User: What surface of the target does this antibody Fv cover?

Reply: It covers a long loop, a short helix and neighbouring strands on the S1 motif domain of polyribonucleotide nucleotidyltransferase from Acidovorax ebreus. The structures and outcomes here all come from computation, with nothing measured at the bench.

User: Here is the target: GKVYEGPVTKILDFGALINLLPGKDGLLHISQIAHERVEKVGDYLQEGQVVKVKVLETDDKGRVKLSMK

And the starting Fv: VH: EVQLQQSGAELVKPGASVKLSCKASGYTFTSSFMHWVKQRPGRGLEWIGRIGLYSGKTKYNEKFKSKATLTVDKPSSTAYMQLSSLTSEDSAVYYCARRPFGGDDSSFYWGQGTTLTVSS VL: QAVVTQESALTTSPGETVTLTCRSSTGAVTGDDGANWVQEKPDHLFTGLIGGMNNRVPGVPARFSGSLIGNKAALTITGAQTEDEAIYFCALRFDYLFVFGGGTKLTVL

Co-folded model of the target and the binder:
């Protein structure tokens, strides 16, 4: 549930990587970008864009899953 | 919320171009589109297009592709719509409406409208 | 080209529940269509009411709610008030394109 603001570091077909803290990125899945269906990540997001995200969960490998919703 | 300030009414001649503005006051989240909507009496509301407030990427209603050009100036938090080759059919009230795609919700937050009159 | 259809006019009385509907020519309205409801009051005063099907805009009274009823999006006003007399537009999303309905003129009393 914690909220961060950070830049998009990479655009992927299935989402985007967001920098949360130095050396720590999280995954923003395409289904979590908007309150509507998103067909192309690049129509909504651009590298360098600062976004506000909420942590949904951290998996057993320490990977952080994010939502803009 | 009423944090959009649109430019004032315009009276222009046919064939001219006009550039309407929509300034977002206060803190503006980058995760929004600015939408533009046309209202004519008896003709309802027509969606013109949208522009990403950070990316500057545009999507247009096919009907307005050759009429409207959307731009954004990020430092001033101001979106613009230029209408070209004006005719009497372009006389209308034009609204900007901010719509977030992340964060709070996906509702339209409307400006006050700009009246454009095209008169010979 | 999708057509979005609303009742042209409805009349209700203070305290009654009224439901406005929004139909798509392309088929059943779904949650992914992102039904948005907008109120227009005199002098072109537009106020967003509902986004994302049933997300009330902050400051909008709780008597306004959005839903799906059958194949249509619906705006329900539970306990209508005289100040709710207005024109109500719905907007449906088709990919990135929004199409507005013709608007419903709601008369209260």
């Amino acid at each position: 549930g914690k909220v961060y603001e950070g830049p998009v570091t990479k655009i992927l077909d299935f989402g985007a990587l967001i920098n949360l803290l130095p050396g720590k990125d999280g995954l923003l899945h395409i289904s979590q970008i908007a309150h509507e269906r998103v067909e192309k990540v690049g129509d909504y997001l651009q590298e360098g864009q600062v976004v506000k995200v909420k942590v949904l969960e951290t998996d057993d490998k320490g990977r952080v899953k994010l939502s803009m919703k | 919320e009423v944090q959009l300030q649109q430019s004032g009414a315009e009276l222009v001649k046919p064939g001219a171009s006009v550039k309407l503005s929509c300034k977002a006051s206060g803190y503006t989240f980058t995760s929004s589109f600015m939408h533009w909507v046309k209202q004519r009496p008896g003709r309802g509301l027509e969606w013109i297009g949208r522009i990403g407030l950070y990316s500057g990427k545009t999507k247009y209603n096919e009907k307005f592709k050759s009429k409207a050009t959307l731009t954004v100036d990020k430092p001033s938090s101001t979106a613009y719509m230029q209408l070209s080759s004006l005719t009497s059919e372009d006389s209308a009230v034009y609204y900007c409406a901010r719509r977030p795609f992340g964060g709070d919700d996906s509702s339209f937050y409307w400006g006050q409208g700009t009246t454009l009159t095209v008169s010979s | 080209q999708a057509v979005v259809t609303q009742e042209s006019a409805l009349t209700t009385s203070p305290g009654e529940t009224v439901t406005l509907t929004c139909r798509s020519s392309t088929g059943a309205v779904t949650g992914d269509d992102g039904a948005n409801w907008v109120q227009e009051k005199p002098d072109h005063l537009f106020t967003g009411l509902i986004g994302g099907m049933n997300n009330r805009v902050p400051g909008v009274p709780a008597r306004f709610s959005g839903s799906l009823i059958g194949n249509k999006a619906a705006l329900t006003i539970t306990g209508a008030q005289t100040e709710d007399e207005a024109i109500y537009f719905c907007a449906l999303r088709f990919d990135y394109l929004f199409v507005f309905g013709g608007g419903t003129k709601l008369t209260v009393l």

How are residues labelled?

Reply: Numbering is sequential along each chain, not Kabat. Binder residues carry VH or VL, and all others are the target's. Each round is compared with the parent, the best design so far.

User: What happens with methionine in place of VH Gly103 and glutamine in place of VL Leu97?

Reply: The modelled interface improves, and this becomes the parent. In CDR-H3, the glycine offers only backbone hydrogen bonds, to His35 and Met68. Methionine keeps the Met68 bond and settles against Val3, Lys52, Val53, Lys54 and Met68, whose hydrocarbon portions suit its flexible, nonpolar chain. VH Gly102 takes over the His35 bond and VH Asp104 pairs with Lys52, though VH Arg99 loses Glu36. VL 97 makes no lasting contact either way, so methionine is the likelier cause.

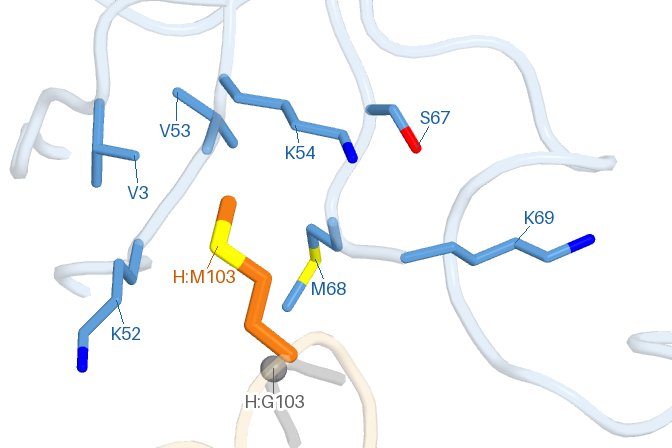
Methionine in place of VH Gly103 near Val3, Lys52 and Met68, with the old side chain gray, the new orange and target residues blue. Only one of the repeated predictions is pictured each time, with dashes for its possible hydrogen bonds; the text counts only contacts that most of the models share.

User: Leucine in place of VH Ser55, with asparagine in place of VH Lys59?

Reply: These CDR-H2 replacements are predicted to be very damaging. Leucine extends serine's Gln46 contact to Tyr44 and Leu45, but neutral asparagine loses lysine's salt bridge to Asp43. Hydrogen bonds to the Gly48 and Val50 backbones also disappear.

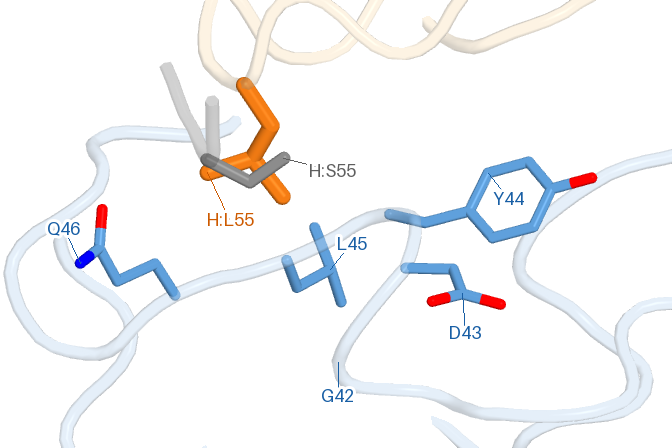
Leucine in place of VH Ser55, near Tyr44, Leu45 and Gln46.

User: Asparagine in place of VH Tyr27, and tyrosine in place of VH Ser55?

Reply: The modelled interface deteriorates sharply, leaving no reliable placement. VH Tyr27, in CDR-H1, has no steady contact but may support its loop, while a ring replacing the serine could crowd Gln46.

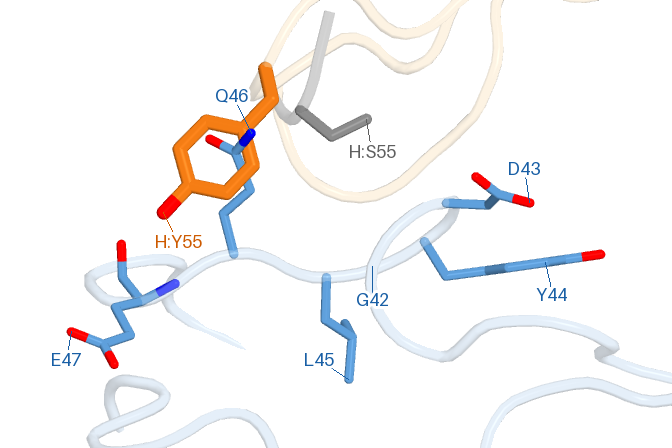
Tyrosine in place of VH Ser55, overlaid on the parent's pose near Gln46.

User: Isoleucine in place of VH Gly102, and glycine in place of VL Asn54?

Reply: Expect this to hurt badly. The binding position becomes uncertain. VH Gly102 bonds to His35 through its backbone, and a branched side chain may disturb that arrangement. VL Asn54, in CDR-L2, has no regular target partner.

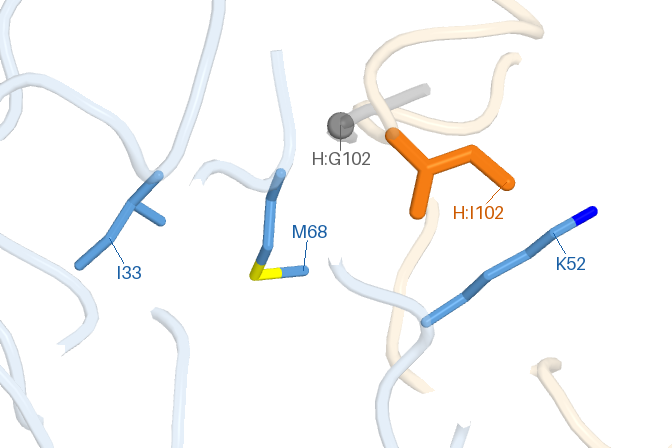
Isoleucine in place of VH Gly102, near Ile33, Lys52 and Met68.

User: Phenylalanine in place of VH Tyr54?

Reply: It is predicted to be tolerated, with no gain, so the parent stays. This CDR-H2 ring still rests against Gln46, Gly48 and Gln49. The hydrogen bond to Gly48's backbone goes, suggesting that the hydroxyl is dispensable.

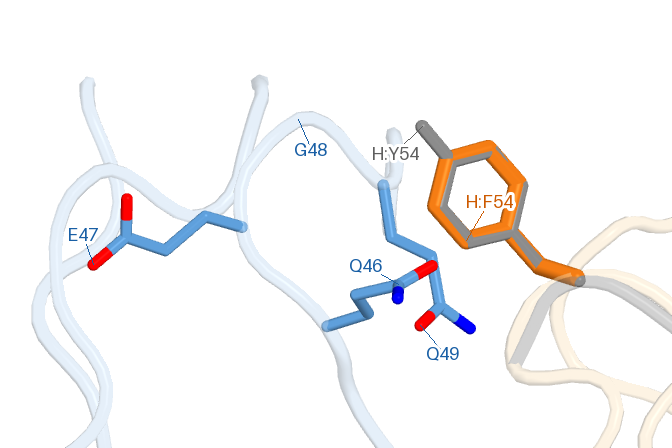
Phenylalanine in place of VH Tyr54, beside Gln46, Gly48 and Gln49.

User: Phenylalanine in place of VH Tyr27, and serine in place of VH Asp104?

Reply: Together they are predicted to diminish binding greatly. Neither ring at VH 27 engages the target, but serine gives up aspartate's salt bridge with Lys52 and only grazes His35. Neighbouring CDR-H3 contacts with Leu45 and His35 go too, so the charge may anchor this loop.

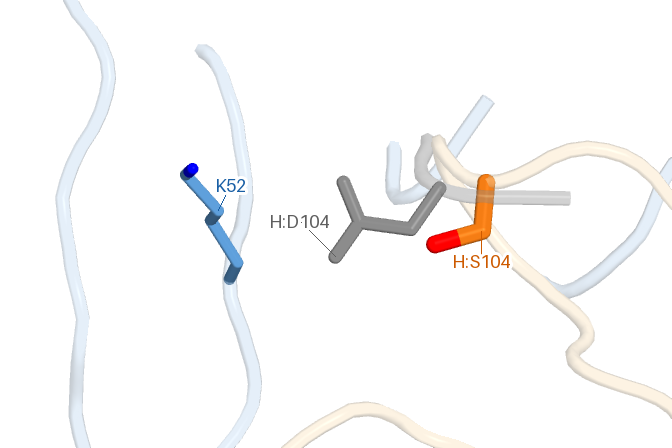
Serine in place of VH Asp104, with Lys52.

User: Threonine in place of VH Ser31, and isoleucine in place of VH Phe101?

Reply: The pair is expected to hurt considerably. VH 31 only skims the target either way. Phenylalanine in CDR-H3 spans Ile33, Tyr44, Leu45 and Met68, whereas isoleucine reaches only Tyr44 and Met68, probably underfilling this hydrophobic patch.

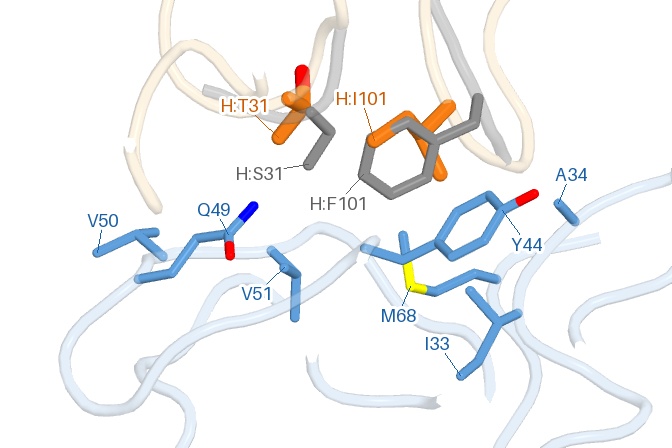
Isoleucine in place of VH Phe101 and threonine in place of VH Ser31, near Ile33, Tyr44, Val50 and Met68.

User: Arginine in place of VH Tyr27, and asparagine in place of VH Tyr54?

Reply: The modelled interface deteriorates. Arginine finds no steady partner, and asparagine keeps Gln49 but loses Gln46 and Gly48. Since phenylalanine is tolerated at VH 54, the missing ring is a plausible cause.

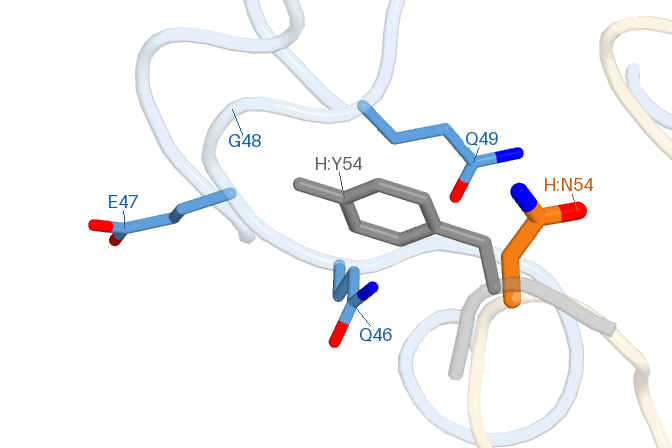
Asparagine in place of VH Tyr54, near Gln46, Gly48 and Gln49.

User: Threonine in place of VH Tyr27, and valine in place of VH Ser31?

Reply: This is predicted to be severely damaging, and no dependable complex emerges. The tyrosine has no steady contact and the serine merely brushes Gln49, Val50, Val51 and Met68, so contacts explain little.

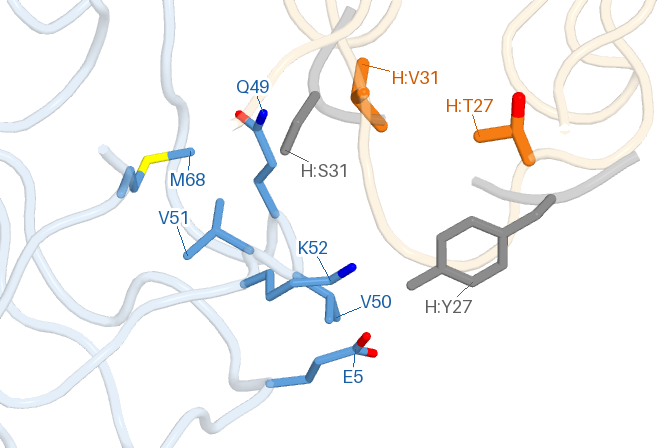
Valine in place of VH Ser31 and threonine in place of VH Tyr27, overlaid on the parent's pose near Gln49, Val50 and Val51.

User: Tyrosine in place of VH Phe33, and glycine in place of VH Met103?

Reply: Predicted binding diminishes steeply, and the Fv cannot be placed with confidence. Glycine removes the side chain lying along Lys52 to Lys54, while tyrosine adds a hydroxyl where CDR-H1 meets Tyr44. Either could contribute.

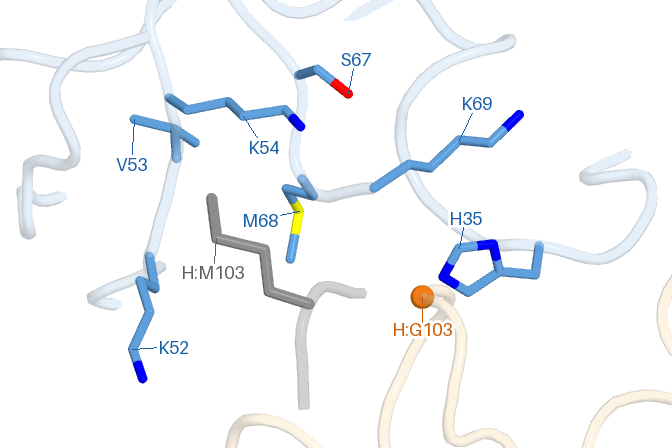
Glycine in place of VH Met103, overlaid on the parent's pose near Lys52, Lys54 and Met68.

User: Asparagine in place of VH Gly52?

Reply: It is expected to hurt this parent badly, leaving the docking unresolved. This CDR-H2 glycine has no stable contact to lose, so perhaps the added side chain does not fit.

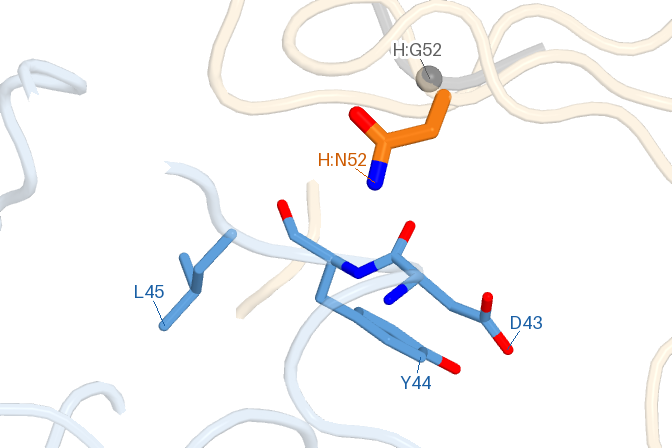
Asparagine in place of VH Gly52, overlaid on the parent's pose near Asp43 and Tyr44.

User: Valine in place of VL Ala35, and tryptophan in place of VL Arg93?

Reply: These are predicted to boost binding, and both enter the parent. In CDR-L3, tryptophan gives up arginine's salt bridge to Glu36, but lies against Glu36 and Arg37 and hydrogen-bonds to Arg37's backbone. Its broad ring may suit their long side chains. VH Arg50 also engages Tyr44, while VH Gly102 loses its His35 bond. Valine, in CDR-L1, makes no steady contact but could act indirectly.

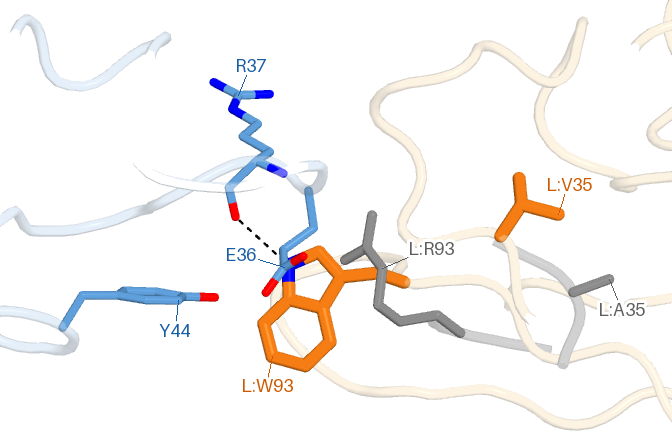
Tryptophan in place of VL Arg93 and valine in place of VL Ala35, with Glu36, Arg37 and Tyr44.

User: Leucine in place of VH Gly102, and tyrosine in place of VL Asp32?

Reply: The modelled interface deteriorates markedly. Leucine reaches Lys52, which glycine does not, but VH Phe101 loses Leu45. In CDR-L1, tyrosine makes a backbone bond with Arg37 yet cannot reproduce aspartate's salt bridge to Lys69.

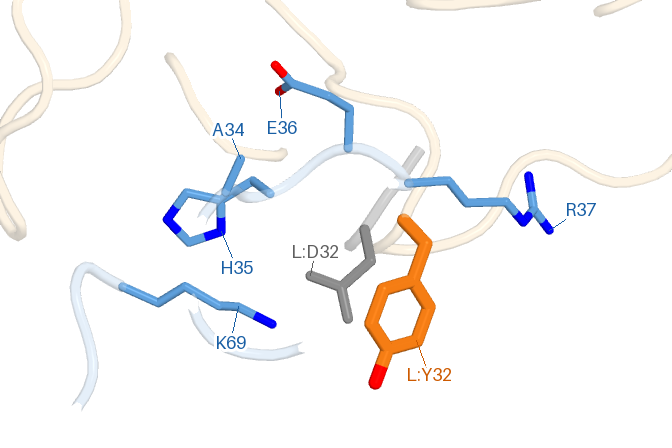
Tyrosine in place of VL Asp32, near Arg37 and Lys69.

User: Glycine in place of both VH Arg99 and VH Ser106?

Reply: That is predicted to be highly damaging, with no trustworthy arrangement of the complex. It removes arginine's salt bridge to Glu36, present in this parent, and serine's light touch on His35. The glycines may also loosen CDR-H3.

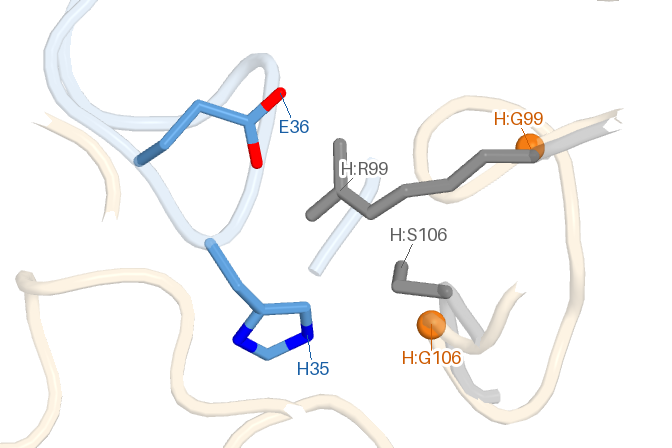
Glycine in place of VH Arg99 and VH Ser106, overlaid on the parent's pose near His35 and Glu36.

User: Arginine in place of VH Lys59, and phenylalanine in place of VL Tyr96?

Reply: The prediction is neutral, and the parent stands. Arginine preserves the salt bridges to Glu39 and Asp43, and the CDR-L3 ring still meets Arg37 and Glu39. Charge and ring seem to be what count.

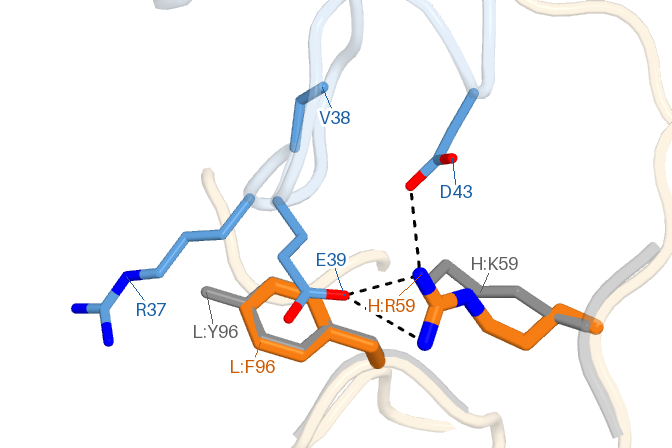
Phenylalanine in place of VL Tyr96 and arginine in place of VH Lys59, near Arg37, Glu39 and Asp43.

User: Leucine in place of VH Phe33, and tryptophan in place of VH Gly102?

Reply: They are expected to hurt substantially. Leucine still meets Tyr44, and tryptophan gains Val3, Lys52 and Val53, so the contacts do not account for it. Every bulky replacement at VH 102 fares poorly, hinting at loop strain, though none is tested alone.

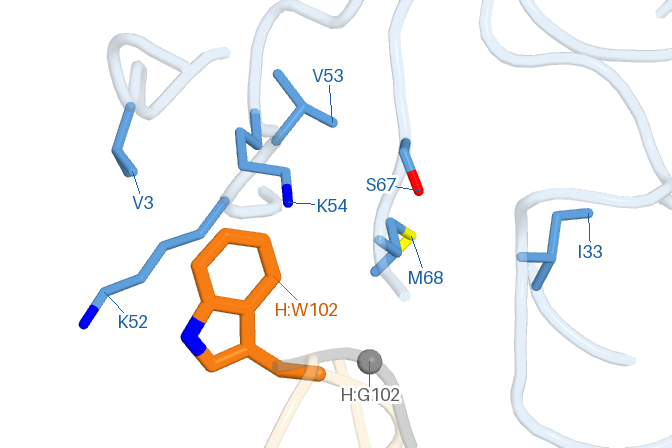
Tryptophan in place of VH Gly102, near Val3, Lys52, Val53 and Met68.

User: Asparagine in place of VH Gly52, now on this parent?

Reply: Here it is predicted to be advantageous, and is carried forward. Where glycine offers nothing, the amide hydrogen-bonds to the backbones of Asp43 and Tyr44, although VL Trp93 no longer leans on Arg37. Only VL Val35 and VL Trp93 distinguish this parent from the earlier one, so they may seat the Fv in a way that accommodates asparagine.

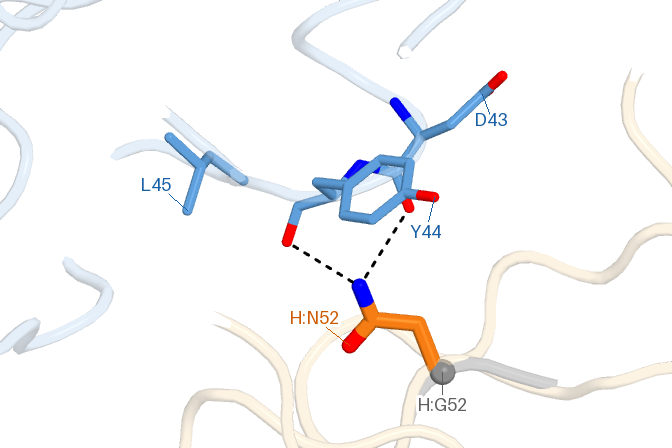
Asparagine in place of VH Gly52, beside Asp43 and Tyr44.

User: Asparagine in place of VH Phe33, and proline in place of VL Gln97?

Reply: The modelled interface deteriorates drastically, with no convincing fit. Asparagine removes the ring against Tyr44, and proline may distort CDR-L3, though the glutamine has no steady contact.

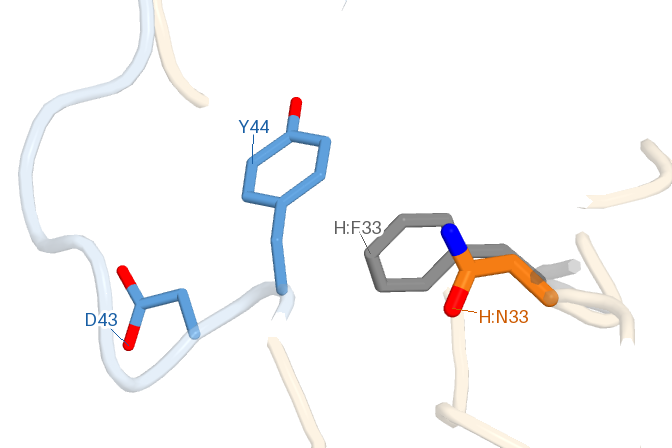
Asparagine in place of VH Phe33, overlaid on the parent's pose near Asp43 and Tyr44.

User: Which design comes out best?

Reply: The one with VH Asn52, VH Met103, VL Val35, VL Gln97 and VL Trp93. It has a confidently modelled interface and is predicted to be far better than the start.

Its sequence: VH: EVQLQQSGAELVKPGASVKLSCKASGYTFTSSFMHWVKQRPGRGLEWIGRINLYSGKTKYNEKFKSKATLTVDKPSSTAYMQLSSLTSEDSAVYYCARRPFGMDDSSFYWGQGTTLTVSS VL: QAVVTQESALTTSPGETVTLTCRSSTGAVTGDDGVNWVQEKPDHLFTGLIGGMNNRVPGVPARFSGSLIGNKAALTITGAQTEDEAIYFCALWFDYQFVFGGGTKLTVL

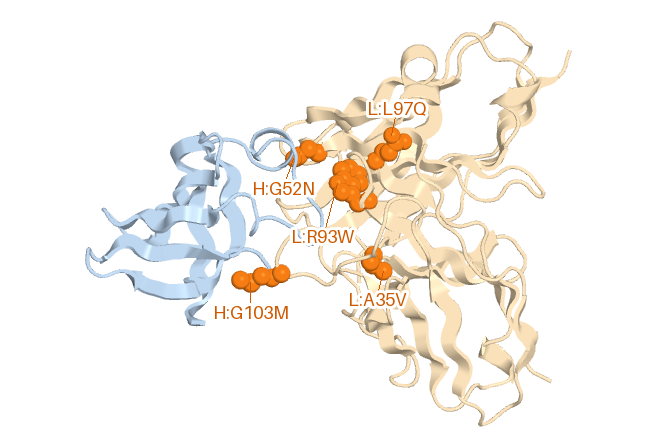
The final complex, with the target pale blue, the binder pale orange and side chains differing from the start as orange spheres.

User: What does this target want from a binder?

Reply: The predictions favor a nonpolar CDR-H3 core, with phenylalanine at VH 101 over Ile33, Tyr44, Leu45 and Met68, and methionine at VH 103 along Lys52 to Lys54. Around it they favor rings: VH Phe33 against Tyr44, tyrosine or phenylalanine at VH 54 and VL 96, and VL Trp93 against Glu36. With that light chain, VH Asn52 adds hydrogen bonds to the target's backbone.

They also favor positive charges at VH 59 for Glu39 and Asp43 and at VH 99 for Glu36, and aspartates at VL 32 and VH 104, near Lys69 and Lys52. They disfavor removing those charges, shrinking the rings, or adding bulk at VH 55 and VH 102, although those lessons come from paired replacements and remain inferences.